The target was a DUF7344 domain-containing protein.

Target sequence: MTGQETRTQPSLDAALTALADRKRRRVLVSLFGSGPESPSPPLHLHELHRVETEPQSFEIDMCHVHLPKLADEGYIQWDRDTGEIARGPRFDELRPLLDCLVENADELSGDVF

Starting binder sequence: FDEEEARRYFRRARARRRGDDDDDELRREVESAVRIAEQLKRIYPGYPREALMRFLERIVFAN

Backbone model:
Amino acid sequence: MTGQETRTQPSLDAALTALADRKRRRVLVSLFGSGPESPSPPLHLHELHRVETEPQSFEIDMCHVHLPKLADEGYIQWDRDTGEIARGPRFDELRPLLDCLVENADELSGDVF
Amino acid sequence: FDEEEARRYFRRARARRRGDDDDDELRREVESAVRIAEQLKRIYPGYPREALMRFLERIVFAN
């Protein structure tokens, strides 16, 4: 490896920004699954809003703000026609953060995910 | 990594967001945030510590 930093500060800024919102964290943690070696099945938006009190508002926010943001950064692939959400080409940049958050999930508030 | 400085930061951040507190819950939340901050600092040693602290403040102490 060429340096002690595997990513630049702008890349980590984007990763932290992506994880700063609870809805985005839920998507990314769901795609993360049980670990980096598990194949992530395609995720559908309907699977996420099952636990929401206001599912239409949740879908609007996800479709207009959060999923486009994650897709633009390359963290997810989102097929608007099928509703499928999958890991994107830059998803692996999030793994160290996701590992850390998931490892400590029991000590965090329930609203973290 | 200065754990006492981080503990002081998260204590203040928690108090600003809640006002009243359960002392046991406050202690537990602050120690969890410090532990996670220390872990993230080891993963990203060149990243600004204050930015990691603000990130954790947002996700741990949100109302």

All structures and binding outcomes were computed predictions, and none was tested by experiment.

## Mutant 1

E5A/F10L/Y47L seemed to leave predicted affinity intact. In a binder loop, Tyr47 had contacted target Leu12 and Leu16 and hydrogen-bonded to Asp13; leucine, lacking the hydroxyl, reached only Leu12. Binder positions 5 and 10 made no lasting target contact. The starting design remained the parent sequence.

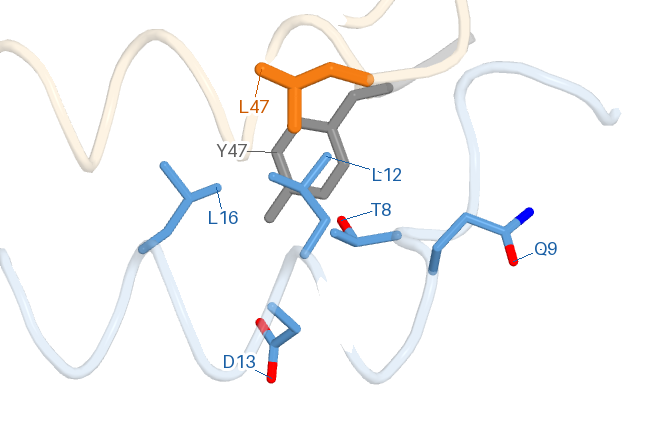
Y47L (old side chain gray, new orange) with target Leu12, Asp13 and Leu16 (blue). The close-ups each come from a single predicted structure, whose polar contacts are dashed; the text counts only contacts that most of the models share.

## Mutant 2

D20H/Y47L/A51R probably improved binding, as modelled. In binder helix 3, Arg51 reached target residues that alanine had not, forming a salt bridge with Asp13, hydrogen-bonding to Thr17 and lying against Thr8 and Leu16. Binder Leu47 met target Thr8, Leu12 and Leu16, while His20 stayed unengaged. No edit could be credited alone, and all three entered the parent sequence.

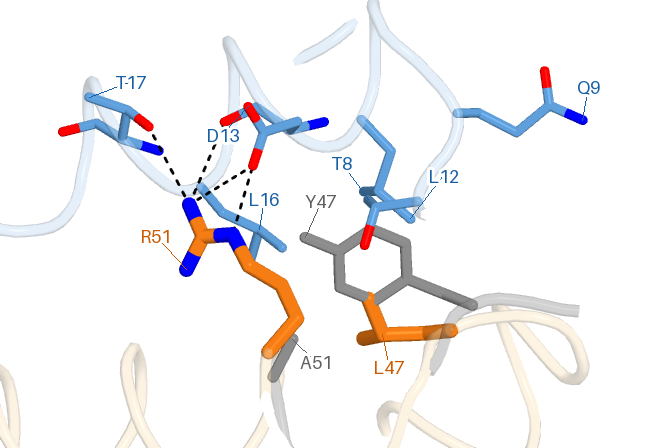
Y47L/A51R with target Thr8, Leu12, Asp13, Leu16 and Thr17.

## Mutant 3

With E29D/P48M/F55N introduced, the binder's predicted affinity fell. Binder Phe55 had covered target Leu16 and Leu19, but the polar asparagine reached only Leu16. Binder Met48 lost proline's contacts with target Arg7 and Thr8. Reduced packing may have outweighed new hydrogen bonds from binder Asp29 to target Ser109.

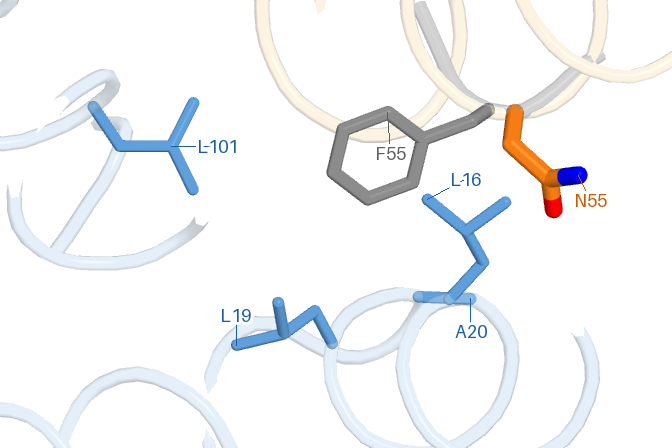
F55N with target Leu16, Leu19, Ala20 and Leu101.

## Mutant 4

R28E/G46M appeared to leave modelled affinity unchanged, and the parent sequence was kept. Binder Arg28 and Gly46 had only grazed target Glu107 and Thr6, respectively. Neither replacement engaged the target, but there was presumably little to lose.

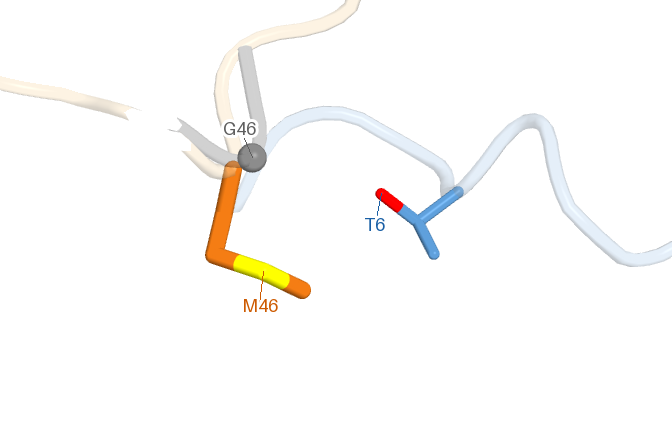
G46M with target Thr6.

## Mutant 5

Y44W/G46N/I59D probably impaired predicted binding. Binder Ile59 had rested against target Arg25 and Leu101; aspartate lost Leu101, touched Ala20 and hydrogen-bonded to Arg25 through its backbone, and the pose shifted. A charge may suit this partly hydrophobic site poorly. Binder Trp44 retained target Leu12 and Leu97, and Asn46 made no stable contact.

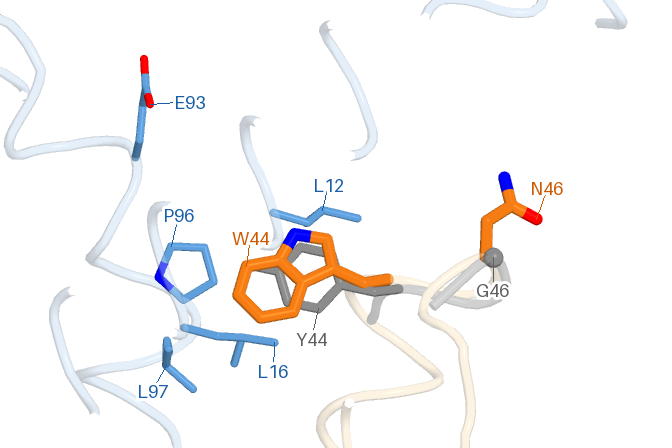
Y44W/G46N with target Leu12, Pro96 and Leu97.

## Mutant 6

With R51L/F55L introduced, computed affinity fell sharply. The complex could not be modelled reliably, so the new contacts were unknown. Leucines could supply neither the salt bridge from binder Arg51 to target Asp13 nor the broad ring that binder Phe55 had laid across target Leu16 and Leu19.

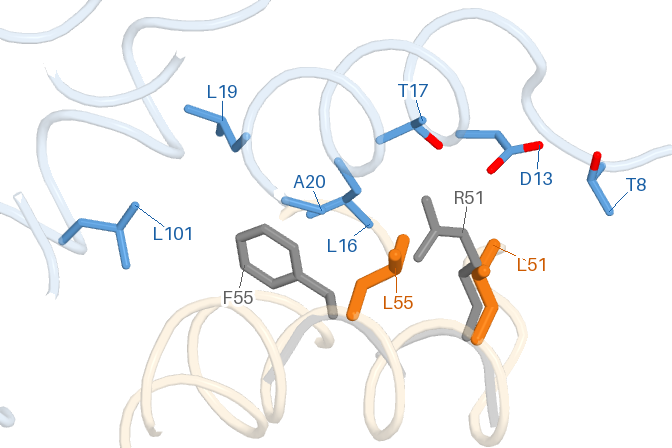
R51L/F55L with target Asp13, Leu16, Thr17 and Leu19.

## Mutant 7

F55P/A62V seemed to diminish predicted affinity greatly. Binder Pro55 kept target Leu16 but lost Leu19 and, lacking a backbone amide hydrogen, may also have strained helix 3. New contacts from binder Val62 to target Asp111 and Val112 did not compensate.

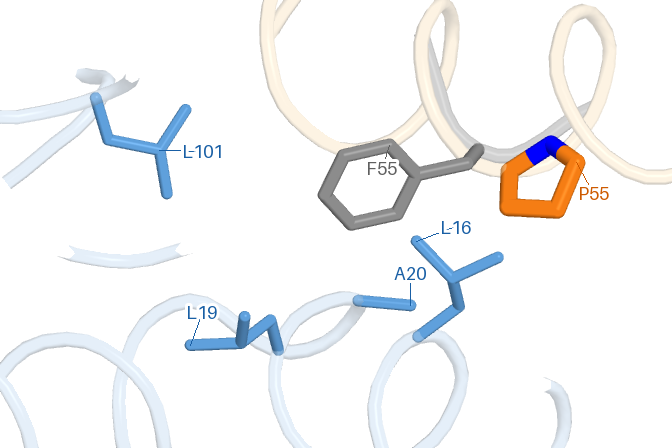
F55P with target Leu16, Leu19, Ala20 and Leu101.

## Mutant 8

E29D/S32V probably improved modelled binding, and both edits joined the parent sequence. In binder helix 2, Glu29 had only brushed the target, whereas the shorter Asp29 met target Leu108 and hydrogen-bonded to the backbone and side chain of Ser109. Binder Val32 gave up serine's hydrogen bond to the target Glu107 backbone but stayed against Glu107 and Leu108. A short acceptor beside a nonpolar side chain plausibly suited this target loop.

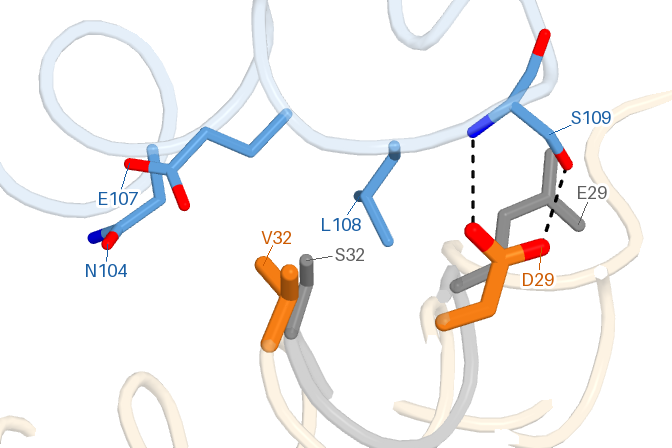
E29D/S32V with target Glu107, Leu108 and Ser109.

## Mutant 9

With D29N/L47M/A62L introduced, expected affinity fell. Binder Asn29 preserved the hydrogen bonds to target Ser109, although a neutral amide may form them more weakly than a carboxylate. Binder Met47 kept target Leu12 but lost Leu16, and binder Leu62 was unengaged. The contacts did not single out a cause.

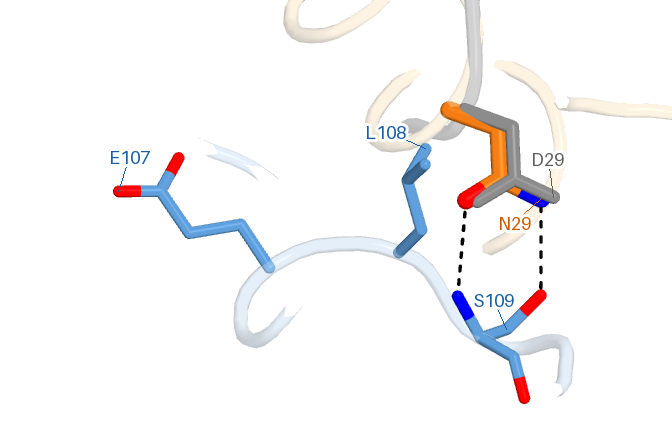
D29N with target Glu107, Leu108 and Ser109.

## Mutant 10

I36M/P48S seemed to preserve predicted affinity and was not carried forward. Binder Met36 added target Leu101 to isoleucine's contacts with Cys100 and Asn104. Binder Ser48 only skimmed target Thr8, where proline had lain along Thr6, Arg7 and Thr8. Gain and loss may have cancelled.

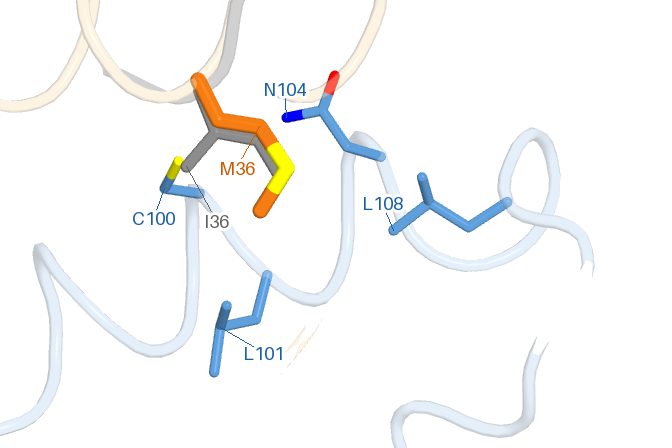
I36M with target Cys100, Leu101 and Asn104.

## Mutant 11

I59V/A62L probably made no difference to computed binding, and the parent sequence stood. The smaller binder Val59 lost target Leu101 but retained Arg25 and Val112, suggesting that isoleucine's full length was unnecessary. Binder Leu62 again found no partner.

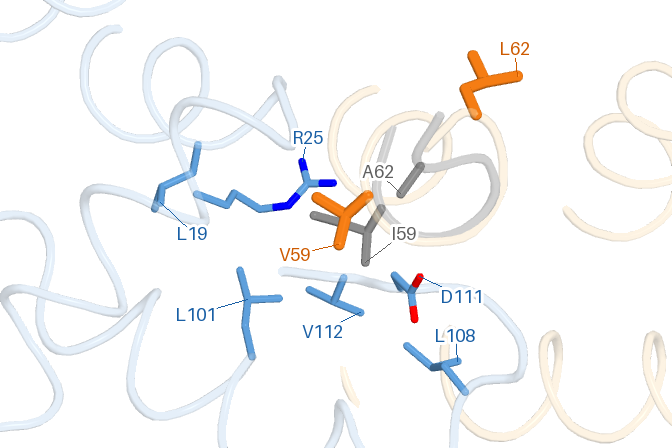
I59V/A62L with target Arg25, Leu101, Asp111 and Val112.

## Mutant 12

With R51T/A62Y introduced, predicted affinity held steady; neither edit was kept. Binder Thr51 lost arginine's salt bridge to target Asp13 and hydrogen bond to Thr17, and binder Tyr62 added no lasting contact. These polar interactions thus looked dispensable here, perhaps because water could replace them.

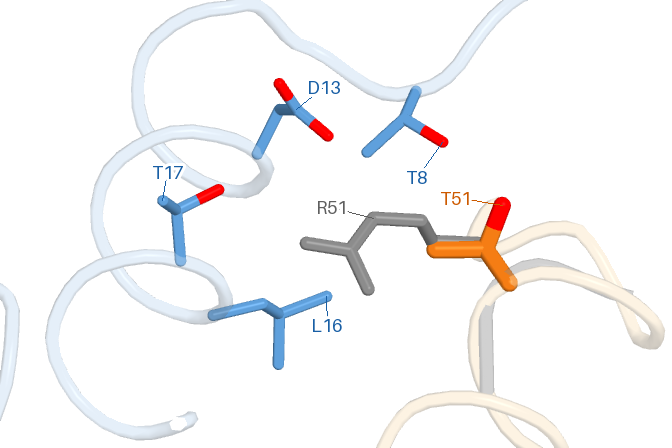
R51T with target Thr8, Asp13, Leu16 and Thr17.

## Mutant 13

L40I/F55Q/I59G appeared to diminish modelled affinity severely, and no reliable pose emerged. Binder Leu40, Phe55 and Ile59 had together covered target Leu16, Leu19, Leu97, Cys100 and Leu101. Polar glutamine and helix-weakening glycine may have undermined this hydrophobic face, although the edits were not separated.

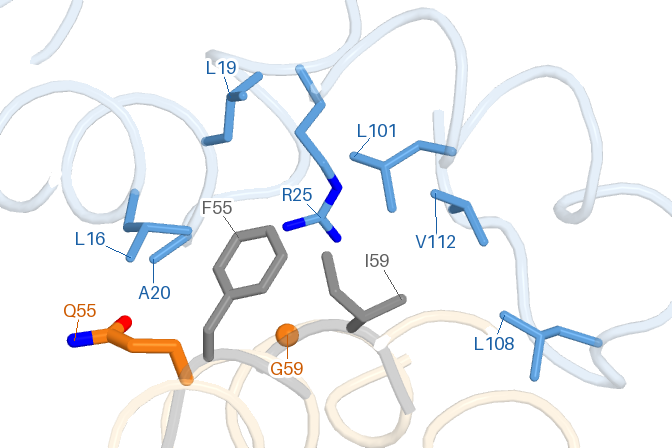
F55Q/I59G, laid onto the parent sequence's pose, with target Leu16, Leu19, Arg25 and Leu101.

## Mutant 14

E25Y/V32H/R35M probably impaired predicted binding. Uncharged binder Met35 lost arginine's salt bridge to target Glu107 and hydrogen bond to Asn104. Binder Tyr25 and His32 hydrogen-bonded to target Ser109 and the Glu107 backbone, respectively. Their bulk may have displaced binder Asp29, which lost its hold on target Leu108 and Ser109.

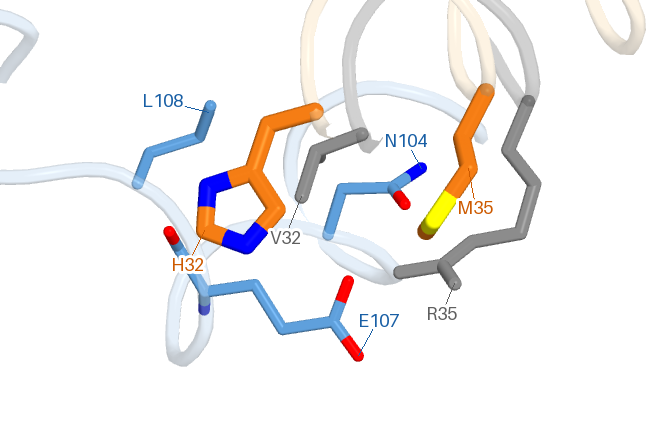
V32H/R35M with target Asn104, Glu107 and Leu108.

## Mutant 15

With E25G/D29E/A62L introduced, computed affinity fell. None of the new residues engaged the target steadily, whereas binder Glu25 and Asp29 had both met target Ser109. Glutamate kept aspartate's charge but not its hydrogen bonds, suggesting that length mattered at position 29.

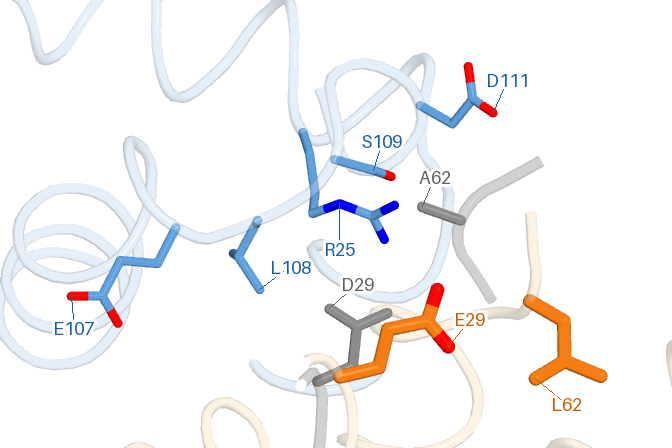
D29E/A62L with target Arg25, Leu108, Ser109 and Asp111.

## Mutant 16

D29S/R35H/R51Q seemed to diminish predicted affinity. Binder Ser29 no longer reached target Leu108 or Ser109, and binder His35 lost the salt bridge to target Glu107. Binder Gln51 kept target Leu16 and a hydrogen bond to Asp13, without the charge pairing. The combined polar losses may explain the decline.

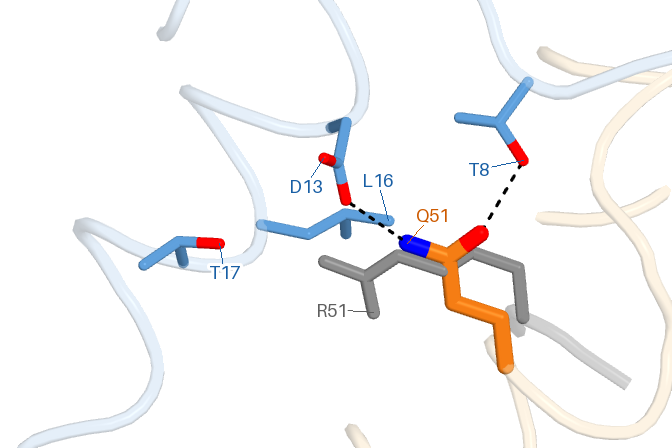
R51Q with target Thr8, Asp13, Leu16 and Thr17.

## Mutant 17

D29L/L40R/Y44F probably impaired modelled binding, and by a wide margin. Binder Arg40 abandoned leucine's contacts with target Leu97 and Cys100, a nonpolar patch likely to disfavor a charge. Binder Leu29 kept target Leu108 but could not hydrogen-bond to Ser109. Binder Phe44, like tyrosine, contacted target Leu12 and Leu97.

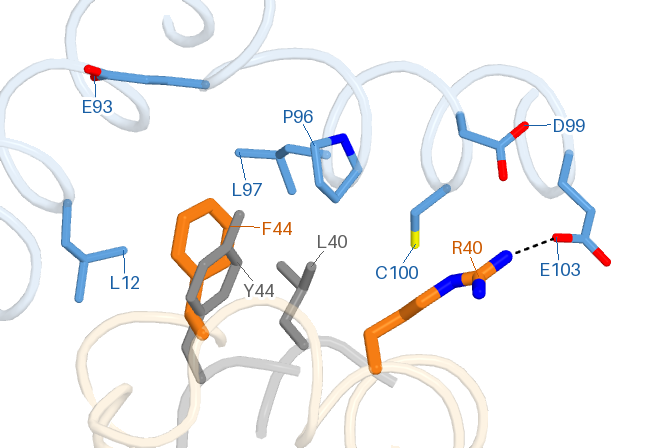
L40R/Y44F with target Leu12, Leu97 and Cys100.

## Mutant 18

With R58Q/I59A/V60L introduced, predicted affinity rose, and the edits were retained. Binder Leu60 reached target Leu108, which valine had not. Binder Ala59 lost isoleucine's packing against target Arg25, Leu101 and Val112 but hydrogen-bonded to Arg25 through its backbone. Binder Gln58 stayed against target Ala20 without arginine's hydrogen bond, and binder Arg14 gained one to target Ser109. Shifting bulk from position 59 to 60 may have seated helix 3 better.

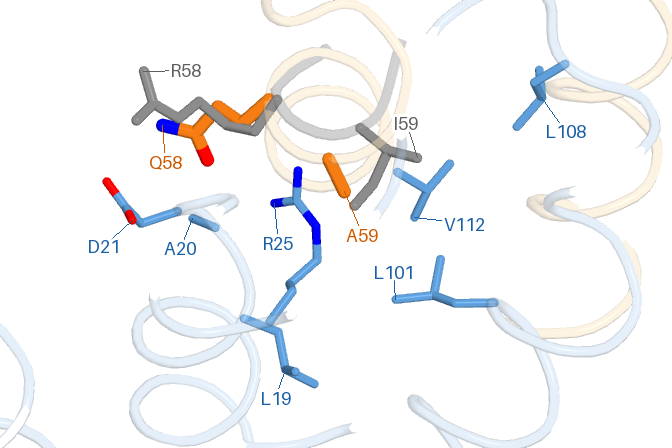
R58Q/I59A with target Ala20, Arg25, Leu101 and Val112.

## Final design and target preferences

Mutant 18 was the best design overall and was predicted to bind far better than the start. It carried D20H/E29D/S32V/Y47L/A51R/R58Q/I59A/V60L.

Final binder sequence: FDEEEARRYFRRARARRRGHDDDDELRRDVEVAVRIAEQLKRIYPGLPRERLMRFLEQALFAN

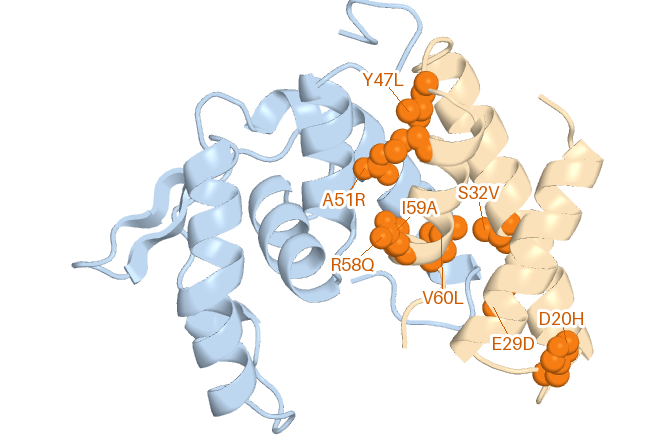
The final complex, with the target pale blue, the binder pale orange and side chains differing from the start as orange spheres.

The predictions favored a hydrophobic binder face: Phe55 against target Leu16 and Leu19, Leu40 against target Leu97 and Cys100, an aromatic residue at 44 against target Leu12 and Leu97, and isoleucine or methionine at 36 against target Cys100. Beside it, they favored the short carboxylate of binder Asp29 at target Ser109, binder Arg35 at target Glu107, and nonpolar binder Val32 and Leu60 at target Leu108, with a small residue at 59 accompanying Leu60. Binder Leu47 and Arg51 were favored together near target Leu12 and Asp13, although threonine was tolerated at 51.

The predictions disfavored every mutant that replaced binder Phe55, Leu40, Arg35 or Asp29, as well as those with aspartate or glycine at 59. Because edits always came in groups, these preferences for individual positions remained inferences.